Designing a minibinder against a cyclic nucleotide-binding domain-containing protein

The target was a cyclic nucleotide-binding domain-containing protein from Bacteroidota.

Target sequence: MFNLARGFRITDCSYTRLFSCRASDCSANRTILEQFRNHIHKFVNISDREFADIIGYFQVQTLKKKENILLEGQICKAQYFVLQGILRKFFINEKGGEQTTEFAIENWWMTETFSYLNQAPTEFYIQAVENTQVLILYRDAHDKMLEAHPAMEKYFRYIYQKAYAAAQMRIKFQYEHSREELYHFFRRSQPEFLQRVPQYLIASYLGFTPEYLSEIRRKSIS

Starting binder sequence: SDEAEGAEALIKGSRKIYREVKEKLASGEASKQEKKQSLRSGIRRLELHFDYAENKLKVVKDPGVRALNKELRDLTKAIIKEFKEELRAL

The two are predicted to dock like this:
Amino acid sequence: MFNLARGFRITDCSYTRLFSCRASDCSANRTILEQFRNHIHKFVNISDREFADIIGYFQVQTLKKKENILLEGQICKAQYFVLQGILRKFFINEKGGEQTTEFAIENWWMTETFSYLNQAPTEFYIQAVENTQVLILYRDAHDKMLEAHPAMEKYFRYIYQKAYAAAQMRIKFQYEHSREELYHFFRRSQPEFLQRVPQYLIASYLGFTPEYLSEIRRKSIS
Amino acid sequence: SDEAEGAEALIKGSRKIYREVKEKLASGEASKQEKKQSLRSGIRRLELHFDYAENKLKVVKDPGVRALNKELRDLTKAIIKEFKEELRAL
Repeated sequence: MFNLARGFRITDCSYTRLFSCRASDCSANRTILEQFRNHIHKFVNISDREFADIIGYFQVQTLKKKENILLEGQICKAQYFVLQGILRKFFINEKGGEQTTEFAIENWWMTETFSYLNQAPTEFYIQAVENTQVLILYRDAHDKMLEAHPAMEKYFRYIYQKAYAAAQMRIKFQYEHSREELYHFFRRSQPEFLQRVPQYLIASYLGFTPEYLSEIRRKSIS
Repeated sequence: SDEAEGAEALIKGSRKIYREVKEKLASGEASKQEKKQSLRSGIRRLELHFDYAENKLKVVKDPGVRALNKELRDLTKAIIKEFKEELRAL
């Protein structure tokens, strides 16, 4: 029990602080935090003891469907890791329509990077598409964590590089494909995602009206 | 506090939206359709600010933060009403 390698449980100190849970609730929180630990281990190697200290820099928040965690005009002070659910980032276009630019599902990060880096008002919204649970990493906690845990600098470098590469590929796809071709690509490559997300948000992402997307879907079935 | 700053940013942003739309409406160069688009965009953005305030008033206990969200709610509601009337008149 007192061997640190064996006796250390993720729910001992850091889980309790992070989730503010009673012992009877800790198994679900332990599973969620093991999800995040396993995700980090895809990029860097950290001990269970170091992970327990790292997780203390995060907060947990549950968002109801359609709840906005960031709104246009606010300053983005945090990065959000999706534990369960879906976030989207969108802006209001000149016609008053919502243009969705990005989704994040489980194990993905979302932030409004321009606002976060410059501490300037954002032009975007970040919203829960369904009931969603996130880890929140505030900017000041991020800086303190990196000072205390330098291995996490390597982790975030990989995360930011992968996000940048993905953004460049999205730009390339937009130049190479019609929006209808993009829909069919997503339908073939990510059918579970399309079933999970409400169709009007898929339309918002692709730049369609909901009516036009319905028409395209009907053609594809026949 | 961060919650107070968030509400204050949206109050300021709501007033900015009002000014920008009113300037567009007064423009001799903007088309009727451009004016309608500006009103629709302004209304949607303000509805999102109104919804934020409504949600905060359900959970926030601090009297100062509550006062800011009441101000935001009332401001956005009034502007939305005015913009909807102006949109109908076009």

All structures and binding effects described here were computed, and none was measured.

The Q37S and R44F variant showed greatly reduced predicted binding, and the starting design remained the running best. On the binder's second helix, Gln37 had rested against the target's Lys95, while Arg44 had touched the target's Ile92 and formed a salt bridge with its Glu98. The variant could not be placed reliably on the target. Losing the charge pair was a plausible cause, but the edits were not tested separately.

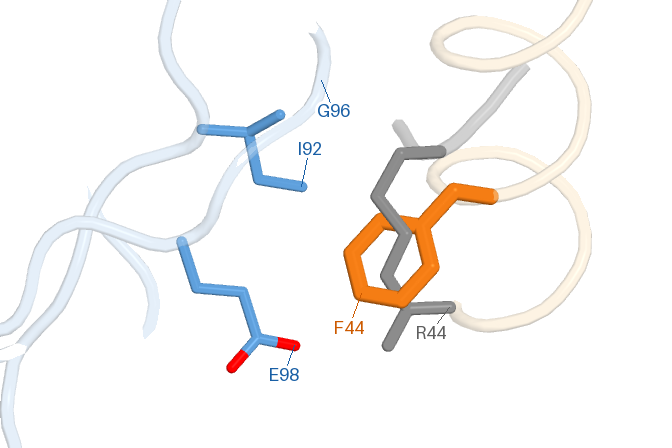
R44F beside the target's Ile92, Gly96 and Glu98, with the old side chain gray, the new one orange and target residues blue. The close-ups each come from a single predicted structure, whose polar contacts are dashed; some don't hold up in repeat predictions, and the text doesn't count them.

The next design combined Q37Y with Y52V and was predicted to bind far more loosely than the running best, so it was dropped. The binder's Gln37 and Tyr52 had met the target's Lys95 and Leu71, respectively. No dependable arrangement of the new complex emerged, which left it unclear whether the bulky tyrosine, the helix-disfavoring valine or both were responsible.

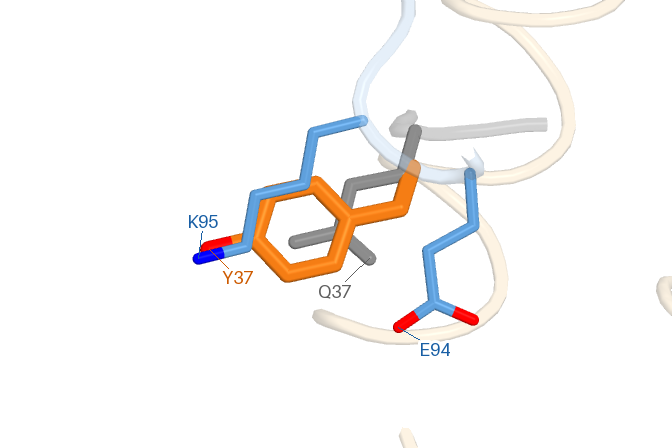
Q37Y beside the target's Glu94 and Lys95.

As a variant of the running best, R44K with L48A was a weaker predicted binder and was set aside. The binder's Lys44 preserved the contact with the target's Ile92 and the salt bridge with Glu98, adding a hydrogen bond to the backbone of Gly96. The binder's Leu48 had nestled against the target's Phe90, Ile92 and Tyr125, whereas alanine only grazed Leu71 and Tyr125. Lost hydrophobic packing seemed the likelier cause, though neither edit was isolated.

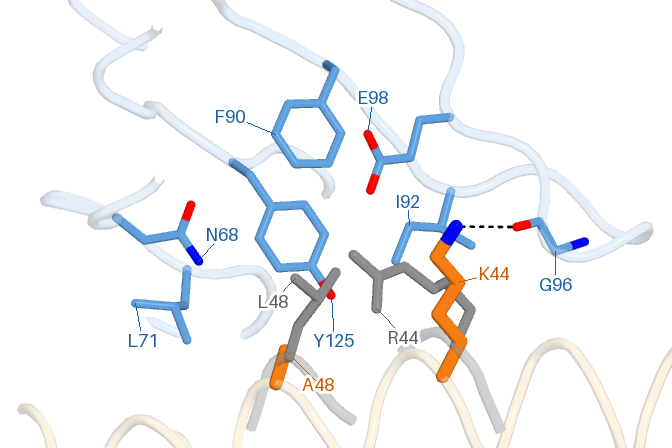
R44K and L48A among target residues including Phe90, Ile92, Glu98 and Tyr125.

Taken on its own, Y52D appeared to favor binding in the predictions, and this design became the running best. Both tyrosine and aspartate at binder position 52 lay against the target's Leu71. The contacts therefore did not explain the gain, although they showed that reaching Leu71 required no aromatic ring.

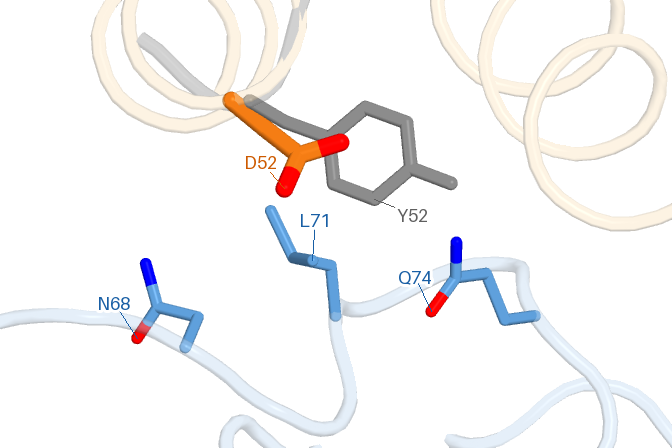
Y52D beside the target's Asn68, Leu71 and Gln74.

The G13N variant showed improved predicted binding, and the edit joined Y52D in the running best. Gly13, on the binder's first helix, had made no lasting contact. Asparagine hydrogen-bonded to the backbone of the target's Glu72 and lay against Gly73. This added hold on a target loop may have outweighed the loss of contact between the binder's Leu48 and the target's Phe90.

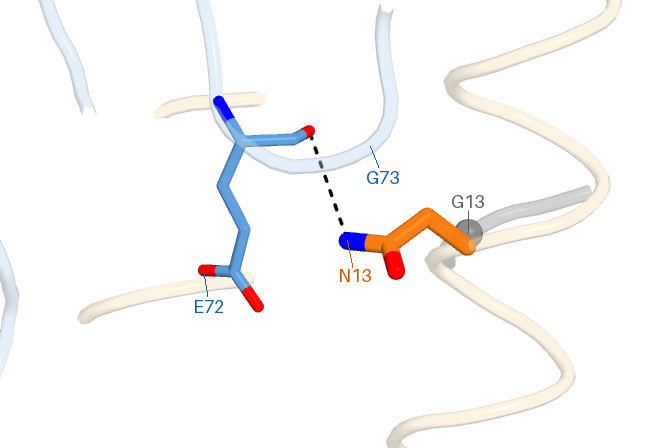
G13N beside the target's Glu72 and Gly73.

With L10Y, the resulting design was predicted to be a much looser binder than the running best and was discarded. Like the binder's Leu10, tyrosine touched the target's Leu71 and Gln74, and it added a hydrogen bond to Gln74. Although some contacts formed elsewhere, Gln74 lost its hydrogen bond with the backbone of the binder's Gly6 and its packing with Ala9, and the binder's Ser41 parted from the target's Glu94. The larger ring probably disturbed a close fit.

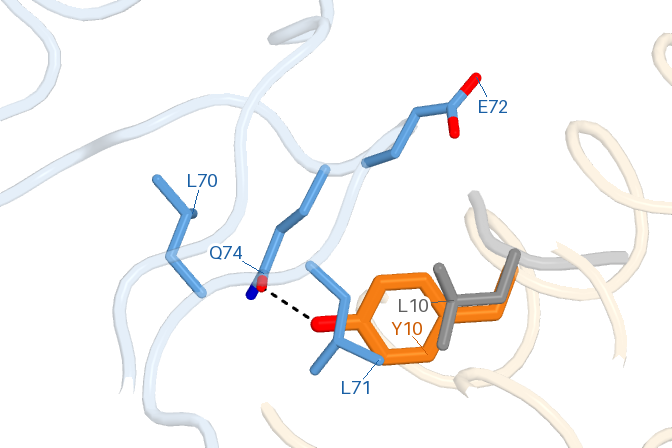
L10Y beside the target's Leu71, Glu72 and Gln74.

As a variant of the running best, S41A was about equally effective in predicted binding and was not retained. The binder's Ser41 had hydrogen-bonded to the backbone of the target's Asn93 and touched Glu94. Alanine, lacking the hydroxyl, only brushed that region. The bond may have been worth little because water can satisfy the same groups in the unbound proteins.

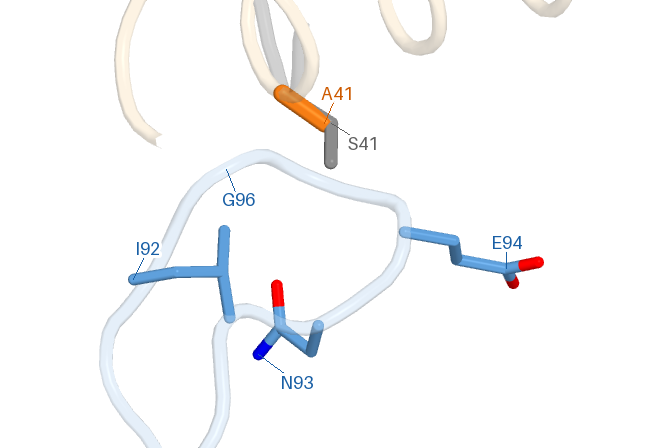
S41A beside the target's Ile92, Asn93, Glu94 and Gly96.

Taken together, Q37N and H49A were predicted to favor binding, and both entered the running best. The binder's shorter Asn37 still rested on the target's Lys95. The binder's His49 had hydrogen-bonded to the backbone of the target's Glu72, whereas alanine only skimmed Leu71. Meanwhile, the binder's Asn13 gained packing against Glu72. Removing histidine may have let that loop settle closer to Asn13, but neither edit could be credited alone.

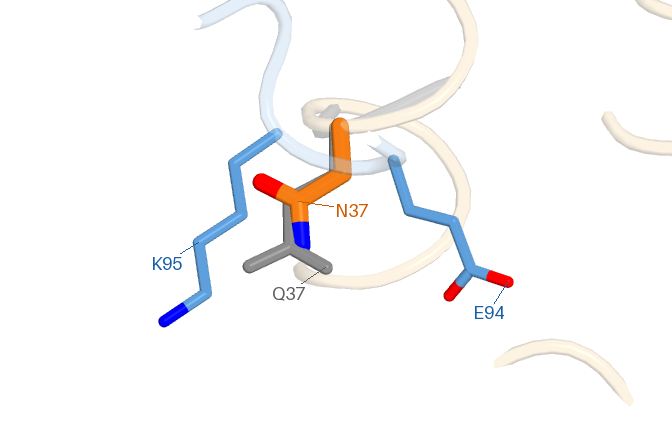
Q37N beside the target's Glu94 and Lys95.

The N13L variant showed essentially unchanged predicted binding, so the binder kept Asn13. Leucine still lay against the target's Glu72 but gave up the backbone hydrogen bond and the Gly73 contact, while the binder's Leu48 regained the target's Phe90. Nonpolar packing may have made up for the missing bond.

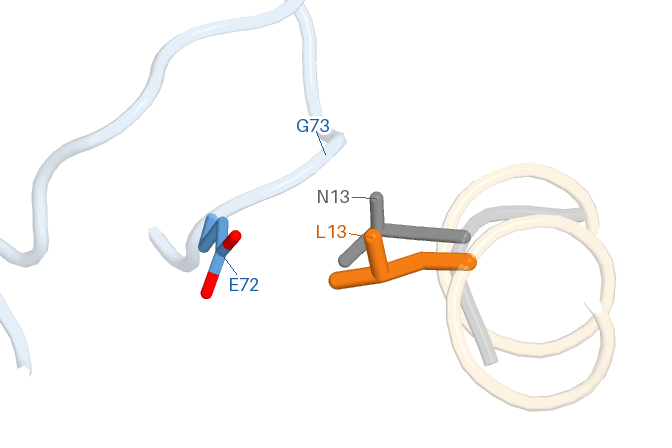
N13L beside the target's Glu72 and Gly73.

When L48E was evaluated, the design was computed to bind far more loosely than the running best and was rejected. The binder's Leu48 had covered the target's Ile92 and Tyr125, but glutamate found no stable partner. The binder shifted, and its Gly6 backbone lost the hydrogen bond to the target's Gln74. Burying a charge against a hydrophobic surface is costly, which probably explained why the damage reached the other helix.

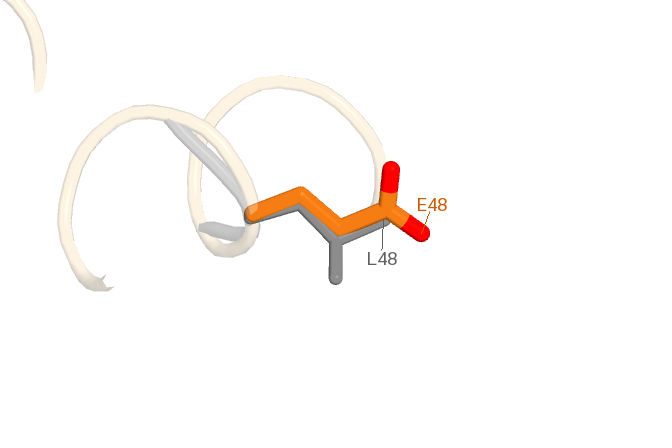
L48E, with the previous binder superimposed on the new placement and no target residue near enough to draw.

As a variant of the running best, D52E was expected to bind about as well, and Asp52 stayed. Either acidic side chain on the binder touched the target's Leu71, suggesting that one extra methylene group mattered little here.

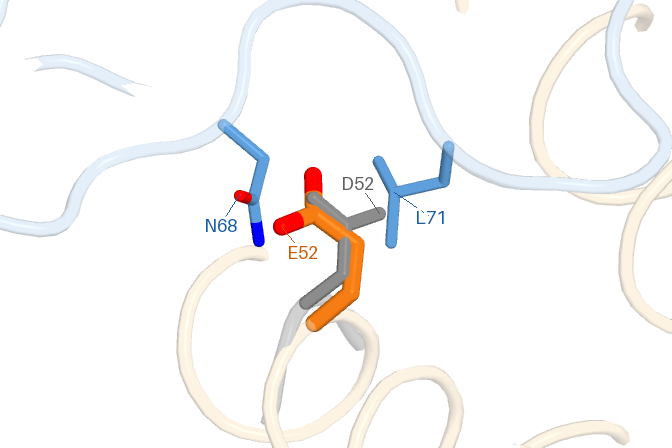
D52E beside the target's Asn68 and Leu71.

Taken as a pair, R45K and V59F appeared neutral for predicted binding and were not carried forward. The binder's Lys45 preserved arginine's salt bridge with the target's Glu72 and its contact with Ile92. The binder's Phe59 reached the target's Arg6, where valine had lacked a consistent partner, and the binder's Leu48 regained the target's Phe90. The added contacts brought no clear benefit, although opposing effects of the edits could have cancelled.

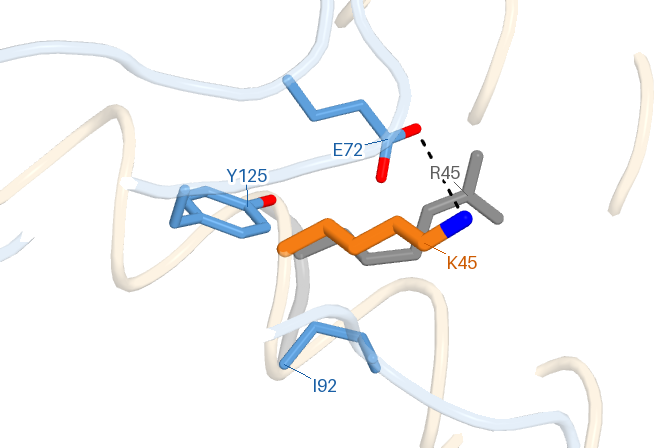
R45K beside the target's Glu72, Ile92 and Tyr125.

The R40T variant showed about the same computed binding, leaving the running best in place. Arginine and threonine at binder position 40 both made only glancing contact with the target's Lys95 and Gly96. With no salt bridge to the target, this arginine apparently had little to lose.

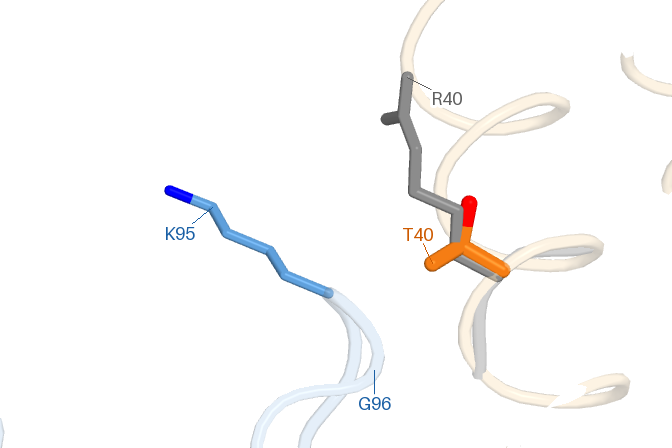
R40T beside the target's Lys95 and Gly96.

The L10H edit gave a much looser predicted binder than the running best and was not kept. Histidine at binder position 10 maintained contact with the target's Leu71 and Gln74 and hydrogen-bonded to the latter. As with tyrosine, however, the binder's Gly6 and Ala9 lost their hold on Gln74. Both results suggested that a rigid, polar ring fitted poorly here, even when it made a bond of its own.

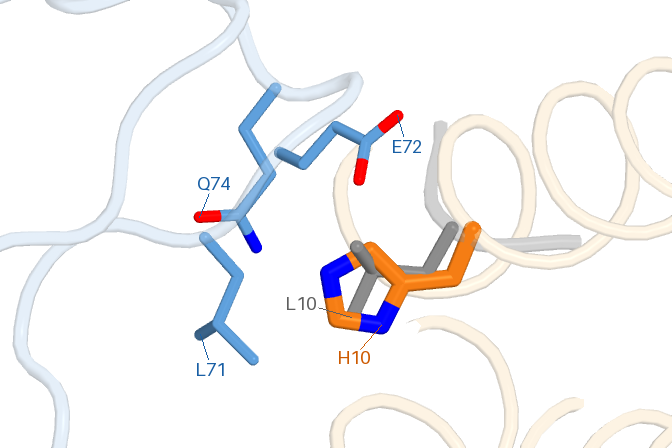
L10H beside the target's Leu71, Glu72 and Gln74.

As a variant of the running best, A9G was modelled as a roughly equal binder, and Ala9 remained. Its methyl group had rested on the target's Gln74, whereas glycine scarcely reached Gly73, and the binder's Leu10 lost contact with the target's Leu71. This tolerance suggested that losing the Ala9 contact was not enough to explain the results at position 10.

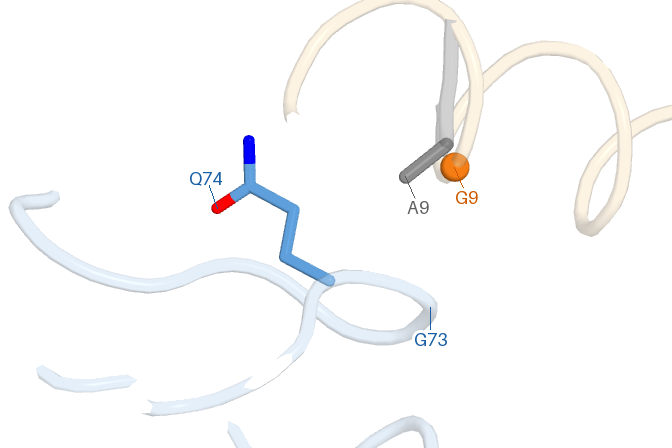
A9G beside the target's Gly73 and Gln74.

The best design overall carried G13N, Q37N, H49A and Y52D. It was predicted to bind far better than the start, and its interface was modelled with confidence.

Final binder sequence: SDEAEGAEALIKNSRKIYREVKEKLASGEASKQEKKNSLRSGIRRLELAFDDAENKLKVVKDPGVRALNKELRDLTKAIIKEFKEELRAL

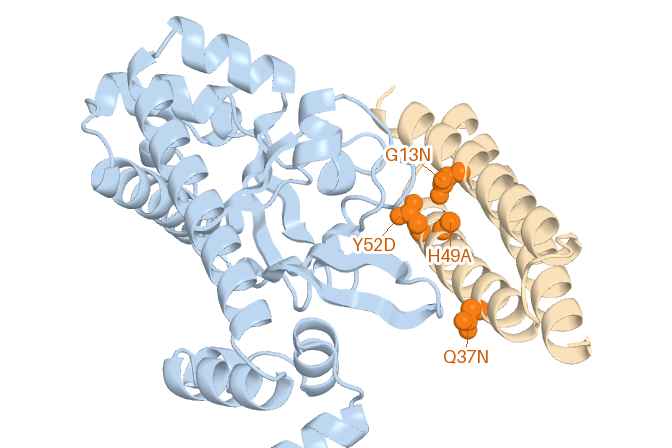
The whole final complex, with the target pale blue, the binder pale orange and side chains that differ from the start as orange spheres.

The predictions favored a binder anchored by two leucines, with Leu10 against the target's Leu71 and Gln74, and Leu48 against its Ile92 and Tyr125. They argued against polar rings at position 10, a negative charge at 48 and, less certainly, shrinking 48 to alanine. Each severely damaging single edit also broke the hydrogen bond between the binder's Gly6 backbone and the target's Gln74, so that close approach looked worth protecting.

Around these anchors, the favored design paired opposite charges. The binder's Arg44 and Arg45 met the target's Glu98 and Glu72, and lysine preserved either bridge, though it was tried only alongside other edits. The binder's Asp2 and Glu5, never varied, paired with the target's Lys77.

Elsewhere on the binder, the predictions preferred asparagine or leucine to glycine at 13, an acidic side chain to tyrosine at 52, and Asn37 together with Ala49. They strongly disfavored Q37S with R44F and Q37Y with Y52V, while positions 9, 40 and 41 tolerated smaller side chains. Preserving the fit around the leucines appeared to matter more than adding hydrogen bonds.